The target is precorrin-2 dehydrogenase from Acetivibrio, possibly a single domain of it.

Target sequence: MLVVGGGKIATRRILTLTNFEFEITVVAPNITNEIQQLADDGLVTHIQREFRNEDLDGKFLVVAATDKREINKYIGEKAKELGAYVSVADVKEECNFYFPAVIVKDEIVVGVTGDGKSHKKVKEISNKIRKVLKHENQSGQP

Starting nanobody, numbered sequentially along the chain: EVQLVESGGGLVQAGGSLRLSCVASGIYYRPGFQAWYRQPPGNERDWVATISTRLTLFADSVKGRFTVSRDNAKNTLYLQMNSLEPEDTATYYCWDDPEDIWGQGTLVTVSS

Predicted starting complex, target first:
């Protein structure tokens, strides 16, 4: 999968993605210390340069998280043409993929998403799910 | 709404230790990433450490001196700071990724 950008938003997306068994490539001229540590640990591959169209080849998920509106829009449009799932960090309407709220209980992972339109409802539902999972595990306890 | 409250800051001598706490109030969450940042006087907020279920990351400037941990029963994030240096003087903030919120900060002053 491809992440274009190396700022704070890109960092948050990458950290979420490390919960899965993906091969993560990060294309950015500059990256945060967090991304650098991930790269040093072999958890991501960092390509230190600007984005190029060939970076999209063979990628099923693309995250556009640069500080340039025009670049993010272009990546989003181009990746969709290639049939990839796309998250555009600064414009929800350009996404066809939304990062879920994640609930982890033991070995179970639950993702909750509202197609990017209702963060409040996603938060509320996630909290209800959290309570159900915690209460089930503590059944028979005060 | 979830609120984060840092505590444990104060004045400490160089070479000393201090443990910061960050308590999440409200409906208990949820795994994700939590982090510590610090803002030295007159400077930008810098990343210090990140913790999740599967990983712990540290800025190079604090590796080997700081550790981070969580107590999920108490909804509390900890930062253990050892071998403190005057350059560690800052307001320390906790951050919660799932809620995308910050605490109000706790001041750490390291005297020579």
């Amino acid at each position: 999968m491809l992440v274009v950008g190396g700022g704070k938003i890109a960092t948050r997306r990458i950290l979420t993605l490390t919960n899965f068994e993906f091969e993560i490539t990060v294309v950015a001229p500059n990256i945060t210390n967090e991304i650098q540590q991930l790269a040093d640990d072999g958890l991501v591959t960092h390509i230190q340069r600007e984005f190029r169209n060939e970076d999209l080849d063979g990628k099923f998920l693309v995250v556009a998280a640069t500080d340039k509106r025009e670049i993010n829009k272009y990546i989003g449009e181009k990746a969709k043409e290639l049939g990839a799932y796309v998250s555009v960090a600064d414009v929800k309407e350009e996404c066809n993929f939304y990062f879920p709220a994640v609930i982890v209980k033991d070995e179970i992972v639950v993702g909750v998403t509202g197609d990017g339109k209702s963060h409040k409802k996603v938060k509320e539902i996630s909290n209800k799910i959290r309570k159900v999972l915690k209460h089930e595990n503590q059944s028979g306890q005060p | 709404e979830v609120q984060l409250v840092e505590s444990g800051g104060g004045l400490v001598q160089a070479g000393g230790s201090l443990r910061l706490s960050c308590v999440a109030s409200g409906i208990y969450y949820r795994p994700g990433f939590q982090a510590w940042y610090r803002q030295p006087p007159g400077n930008e907020r810098d990343w210090v450490a990140t913790i999740s279920t599967r990983l712990t990351l540290f800025a190079d400037s604090v590796k080997g001196r700081f550790t981070v941990s969580r107590d999920n029963a108490k909804n509390t994030l900890y930062l253990q700071m050892n071998s403190l240096e005057p350059e560690d003087t800052a307001t320390y903030y906790c951050w919660d990724d799932p809620e995308d919120i910050w605490g109000q900060g706790t001041l750490v002053t390291v005297s020579s």

Nothing here rests on binding measurements; every structure and effect is predicted.

## Mutant 1: R54Q/D100T

These swaps neutralize the binder's Arg54 in CDR2 and Asp100 in CDR3. Neither has assignable contacts, because the starting design cannot be placed reliably on the target. The mutant's predicted grip loosens, and it too lacks a dependable pose, so the cause is unknown.

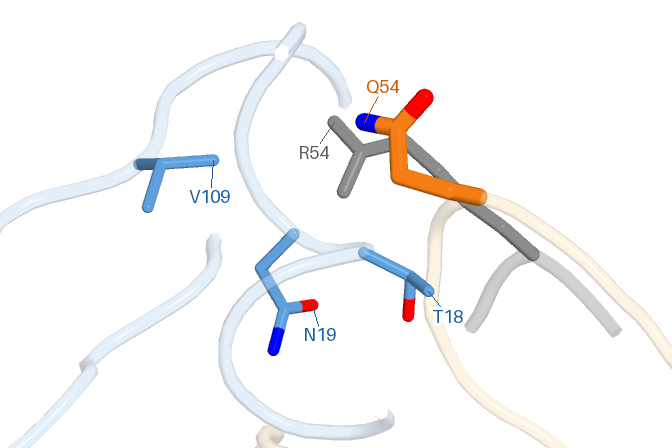
R54Q near target Thr18, Asn19 and Val109, with the old side chain gray, the new one orange and target residues blue. Here and below, any dashes link polar atoms that lie close in one sampled model; the text counts only contacts that most of the models share.

## Mutant 2: Y29A/F33E

Two CDR1 aromatics with no known partners give way to a methyl group and a carboxylate. As long as this pair is included, the binder is expected to underperform the parent sequence. Lost nonpolar surface could matter, but no trustworthy pose supports that reading.

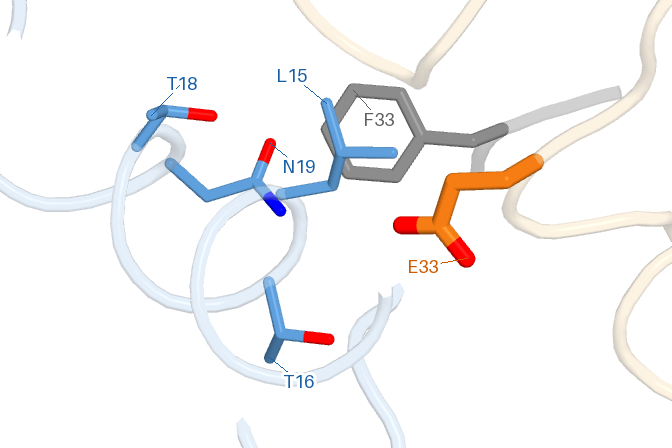
F33E near target Leu15, Thr16, Thr18 and Asn19.

## Mutant 3: F33L/L57Y

Here a ring leaves CDR1 and another enters CDR2, again at positions without established contacts. The mutant is predicted to bind less strongly. Its placement stays uncertain, and neither swap can be singled out.

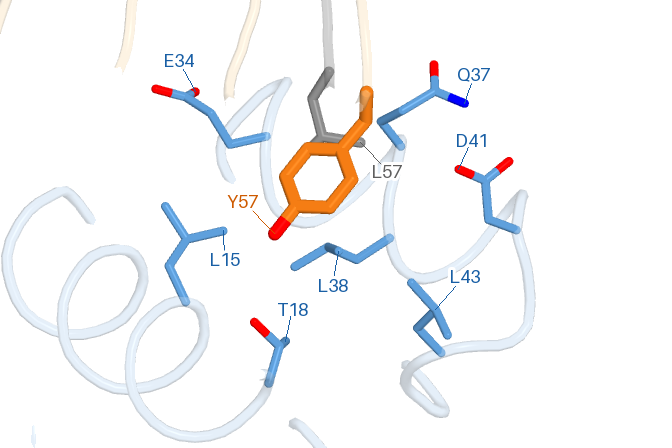
L57Y near target Leu15, Glu34, Gln37 and Leu38.

## Mutant 4: P31L/E99Q

The binder's Pro31 constrains the CDR1 backbone and Glu99 adds charge to CDR3; what they touch is unresolved. When introduced together, these swaps impair modelled binding. No reliable contacts emerge to explain why.

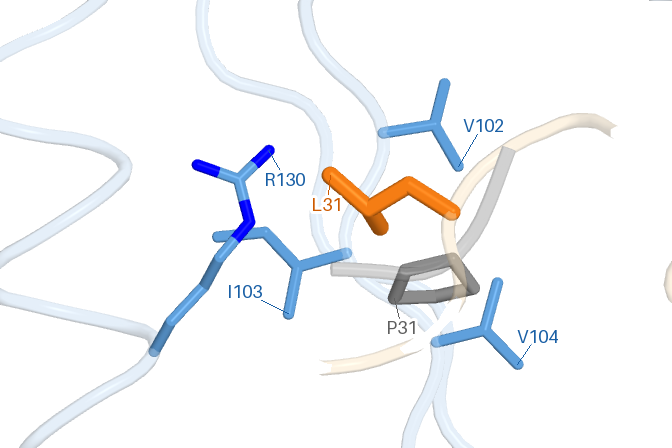
P31L near target Val102, Ile103, Val104 and Arg130.

## Mutant 5: Y29P/L57S

Both swaps shrink bulky side chains, in CDR1 and CDR2, whose partners remain undefined. The pair appears binding-neutral in the prediction. With neither design firmly placed, this says little about either position, and the starting design remains the parent sequence.

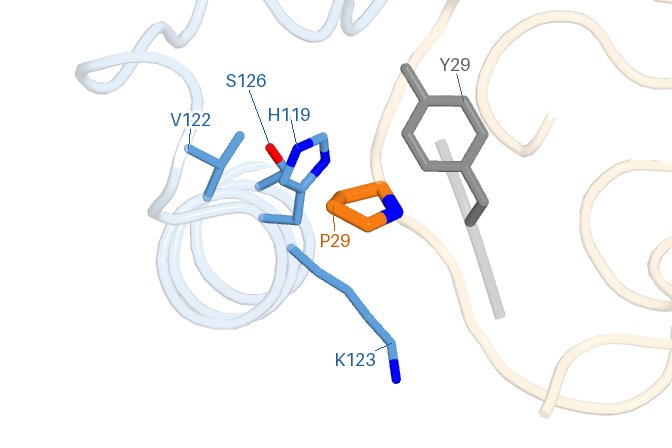
Y29P near target His119, Val122 and Lys123, with the old binder laid onto the new pose.

## Mutant 6: R30F

The binder's Arg30, in CDR1 and without an assignable partner, trades its charge for an aromatic ring. The binder bearing R30F is predicted to engage the target more tightly, and becomes the parent sequence. A credible pose now appears, although Phe30 only grazes target Val102. So small a contact hardly explains the gain; removing a positive charge near target Lys123 and Arg130 may contribute.

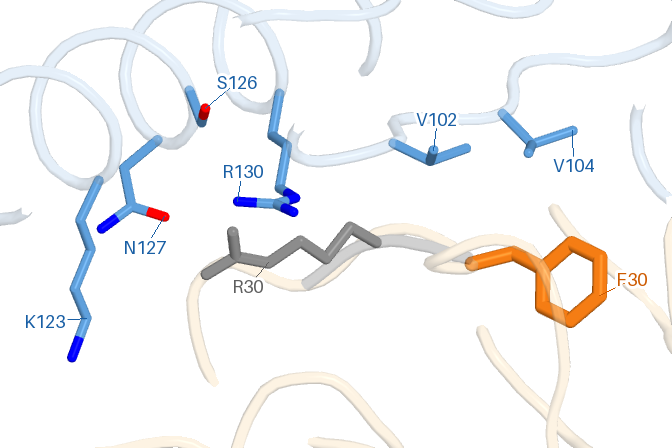
R30F near target Val102, Val104, Lys123 and Arg130.

## Mutant 7: Y29R/S52D

In the new parent sequence, CDR1 Tyr29 rests against target Arg130 and Lys134, while CDR2 Ser52 brushes target Thr18 and Asn19. The predicted grip loosens sharply, and the pose is no longer dependable. An arginine might be repelled by those basic neighbors, or an aspartate might be costly to bury.

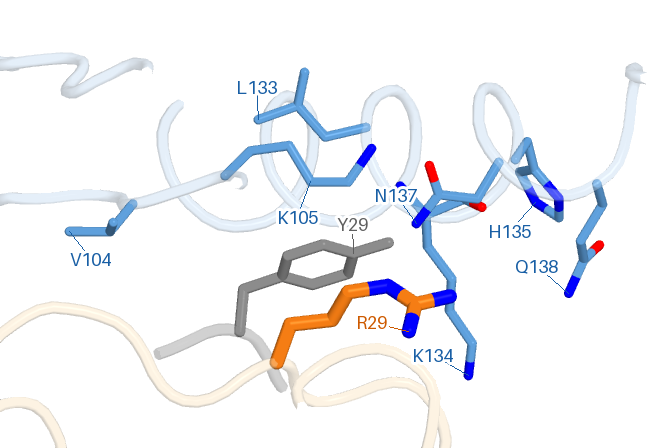
Y29R near target Val104, Lys105 and Lys134, with the variant laid onto the earlier pose.

## Mutant 8: R54Y

The binder's Arg54 lies against target Asn19, hydrogen-bonds to its backbone and forms a salt bridge with target Glu21. With R54Y included, the binder is expected to fall far short of the parent sequence. Its placement becomes uncertain, plausibly because a rigid, neutral ring cannot reproduce arginine's polar contacts.

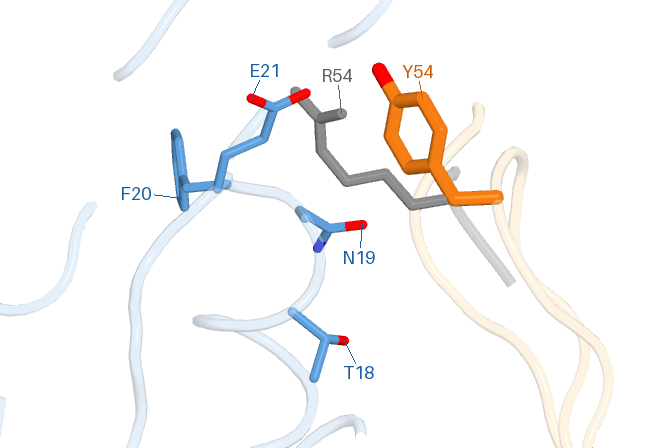
R54Y near target Thr18, Asn19, Phe20 and Glu21.

## Mutant 9: Y29L/F58N

This mutant removes the Tyr29 ring from beside target Arg130 and Lys134, along with CDR2 Phe58, which just reaches target Gln37. It is predicted to bind less strongly, and has no reliable pose. Leucine may suit basic side chains less well than an aromatic face, though F58N could share the responsibility.

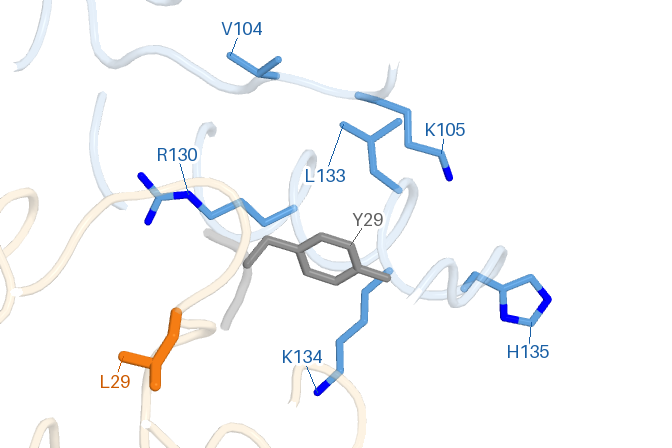
Y29L near target Val104, Arg130 and Lys134.

## Mutant 10: P31D/T53Y

The binder's Pro31 makes glancing contact with target Val102; Thr53, in CDR2, hydrogen-bonds to target Asn19 and leans on Val104. Together the swaps improve computed binding, and both are kept.

Asp31 now lies against target Ile103 and hydrogen-bonds to the Val104 backbone. Tyr53 covers target Val104 and Asp106 and bonds to the backbones of Asp106 and Glu107. The pair probably helps by satisfying exposed main-chain groups along this strand and loop.

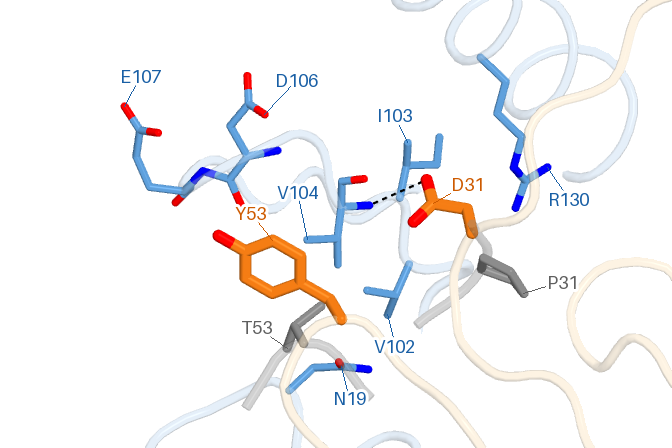
P31D/T53Y near target Val102, Ile103, Val104, Asp106 and Glu107.

## Mutant 11: Y28E/F33W

In CDR1, Tyr28 hydrogen-bonds through its backbone to target Lys134, and Phe33 sits on the helical target residues Arg12 and Leu15. The prediction indicates a large benefit, and this mutant becomes the parent sequence.

Glu28 keeps the backbone bond, adds a salt bridge with target Lys134 and lies along Arg130 and Lys131. Trp33 presents a larger ring to the same partners as before. Charge complementarity and broader packing are both plausible causes, and cannot be separated here.

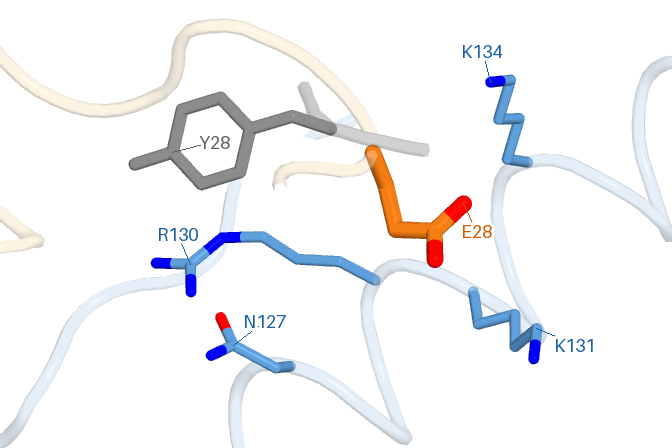
Y28E near target Asn127, Arg130, Lys131 and Lys134.

## Mutant 12: W33Y/R54K

These conservative swaps alter Trp33, on target Arg12 and Leu15, and Arg54, which engages target Asn19 and Glu21. The binder bearing them is predicted to hold the target far less tightly than the parent sequence. Tyr33 retains only target Leu15, while Lys54 keeps the salt bridge but loses the bond to the Asn19 backbone. Charge alone may be insufficient at position 54, although the smaller ring confounds that inference.

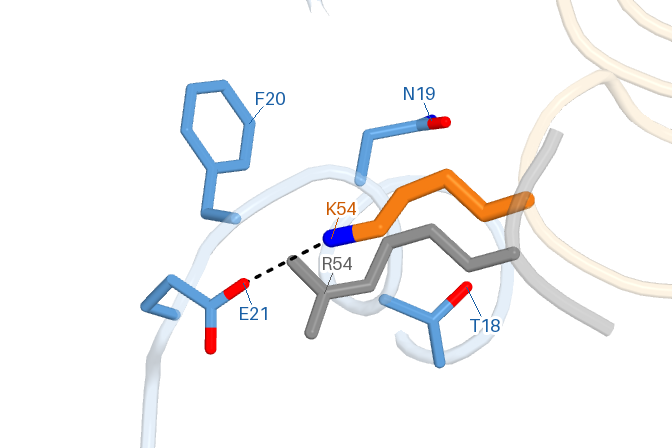
R54K near target Thr18, Asn19, Phe20 and Glu21.

## Mutant 13: W33Y/T50I

The same swap of Trp33 now accompanies one at CDR2 Thr50; both old residues touch target Leu15. The modelled grip loosens greatly. Both replacements still reach that leucine, but Tyr33 misses target Arg12, and hydrogen bonds vanish between binder Tyr37 and target Glu34 and between binder Arg54 and target Asn19. The shared W33Y is one suspect; a bulkier, nonpolar Ile50 disturbing its polar surroundings is another.

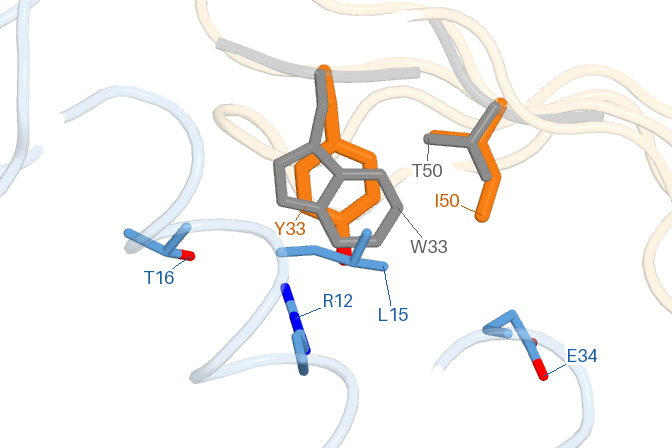
W33Y/T50I near target Arg12, Leu15, Thr16 and Glu34.

## Mutant 14: E28D

This swap shortens the binder's Glu28, which spans target Arg130, Lys131 and Lys134, by one methylene. With it, the binder is expected to underperform the parent sequence by a wide margin. Asp28 touches only target Lys131, and the neighboring Tyr29 and Asp31 also lose contacts. In this pose, the acid apparently needs glutamate's reach.

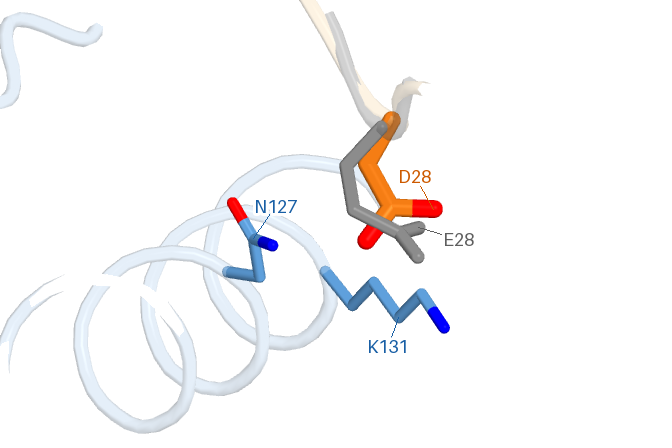
E28D near target Asn127 and Lys131, with the old binder laid onto the new pose.

## Mutant 15: D31L/E99S

The binder's Asp31 now pairs with target Arg130 as well as bonding to the Val104 backbone. Glu99 forms a salt bridge with target Lys123 and a hydrogen bond with Asn127. The mutant is predicted to bind much less strongly, and cannot be placed with confidence. Withdrawing both acids from this basic helix is the likely cause.

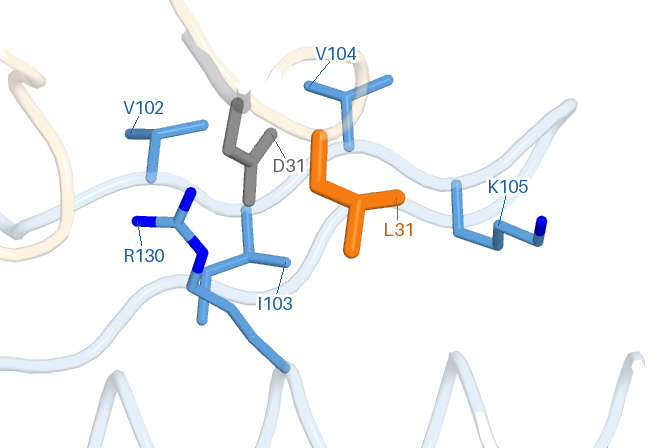
D31L near target Val102, Ile103, Val104 and Arg130.

## Mutant 16: S52A/P98E

Both old residues are marginal: Ser52 skims target Asn19, and CDR3 Pro98 skims target Lys123 and Arg130. When introduced together, the swaps improve predicted binding and are carried forward.

The pose shifts. Ala52 settles on target Leu15, Trp33 extends to target Lys8 and Thr11, and Glu98 only grazes target Lys123. Glu28 gives up its contacts with the target's basic helix. The gain may therefore come from reseating the binder on the Leu15 helix.

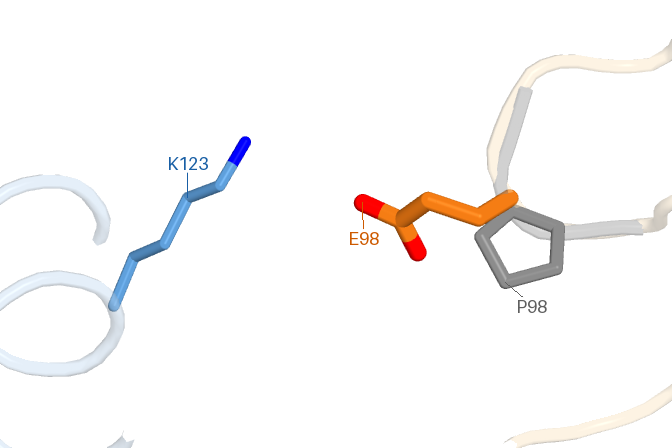
P98E near target Lys123, with the old binder laid onto the new pose.

## Mutant 17: W33Y

The binder's Trp33 now contacts target Lys8, Thr11, Arg12 and Leu15 and hydrogen-bonds to Glu34. Changed on its own, it gives a swap that seems binding-neutral in the model, so the parent sequence stands.

Tyr33 keeps target Leu15 and the Glu34 bond, while binder Asp60 and Lys63 gain hydrogen bonds to target Gln37, perhaps compensating for lost packing. The earlier losses with W33Y could thus reflect either the accompanying swaps or the earlier pose.

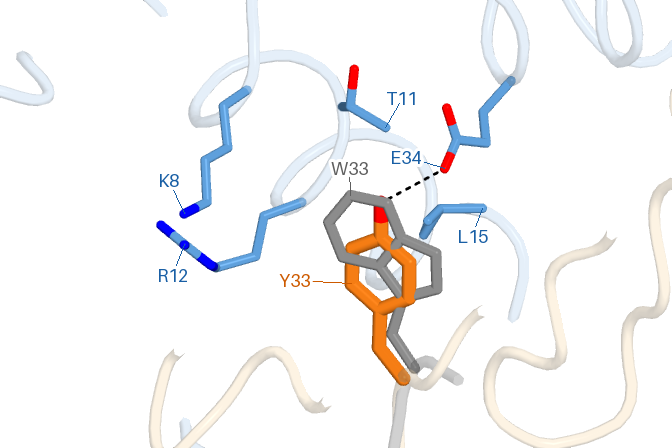
W33Y near target Lys8, Thr11, Arg12, Leu15 and Glu34.

## The resulting design

Mutant 16 is the best overall, carrying Y28E/R30F/P31D/F33W/S52A/T53Y/P98E. It has a well-defined modelled interface and is predicted to bind far better than the start.

Final sequence: EVQLVESGGGLVQAGGSLRLSCVASGIEYFDGWQAWYRQPPGNERDWVATIAYRLTLFADSVKGRFTVSRDNAKNTLYLQMNSLEPEDTATYYCWDDEEDIWGQGTLVTVSS

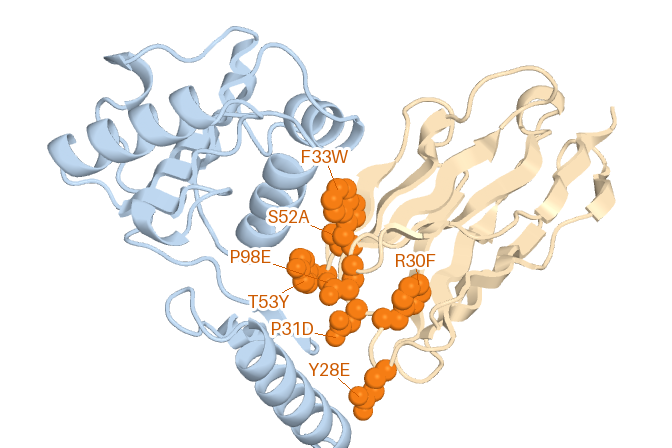
The final complex, with the target pale blue, the binder pale orange and side chains that differ from the start as orange spheres.

## What the target wants

The predictions favor a binder that covers target Leu15 and the Val102/Val104 strand. This calls for a hydrogen-bonding aromatic at binder position 33, a small Ala52, and Tyr53 bridging helix and strand. Binder Trp47, Thr50 and Leu57 extend the interface around target Glu34.

The target's basic residues favor acidic partners: binder Asp31 meets Arg130, Asp97 meets Arg12 and Asp100 meets Lys8. Binder Tyr29 also lies against target Arg130, and Arg54, now bonded to the target's Asp106 backbone, does better than every mutant that replaces it.

The predictions discourage positive charge at binder positions 29 and 30, an aromatic at 54, and removing the acids at 31 and 99 together. Glutamate is preferred to aspartate at 28, though only the earlier pose tests this. Because most swaps come in pairs and the pose moves, these preferences are best read in the context of the parent sequence that produces them.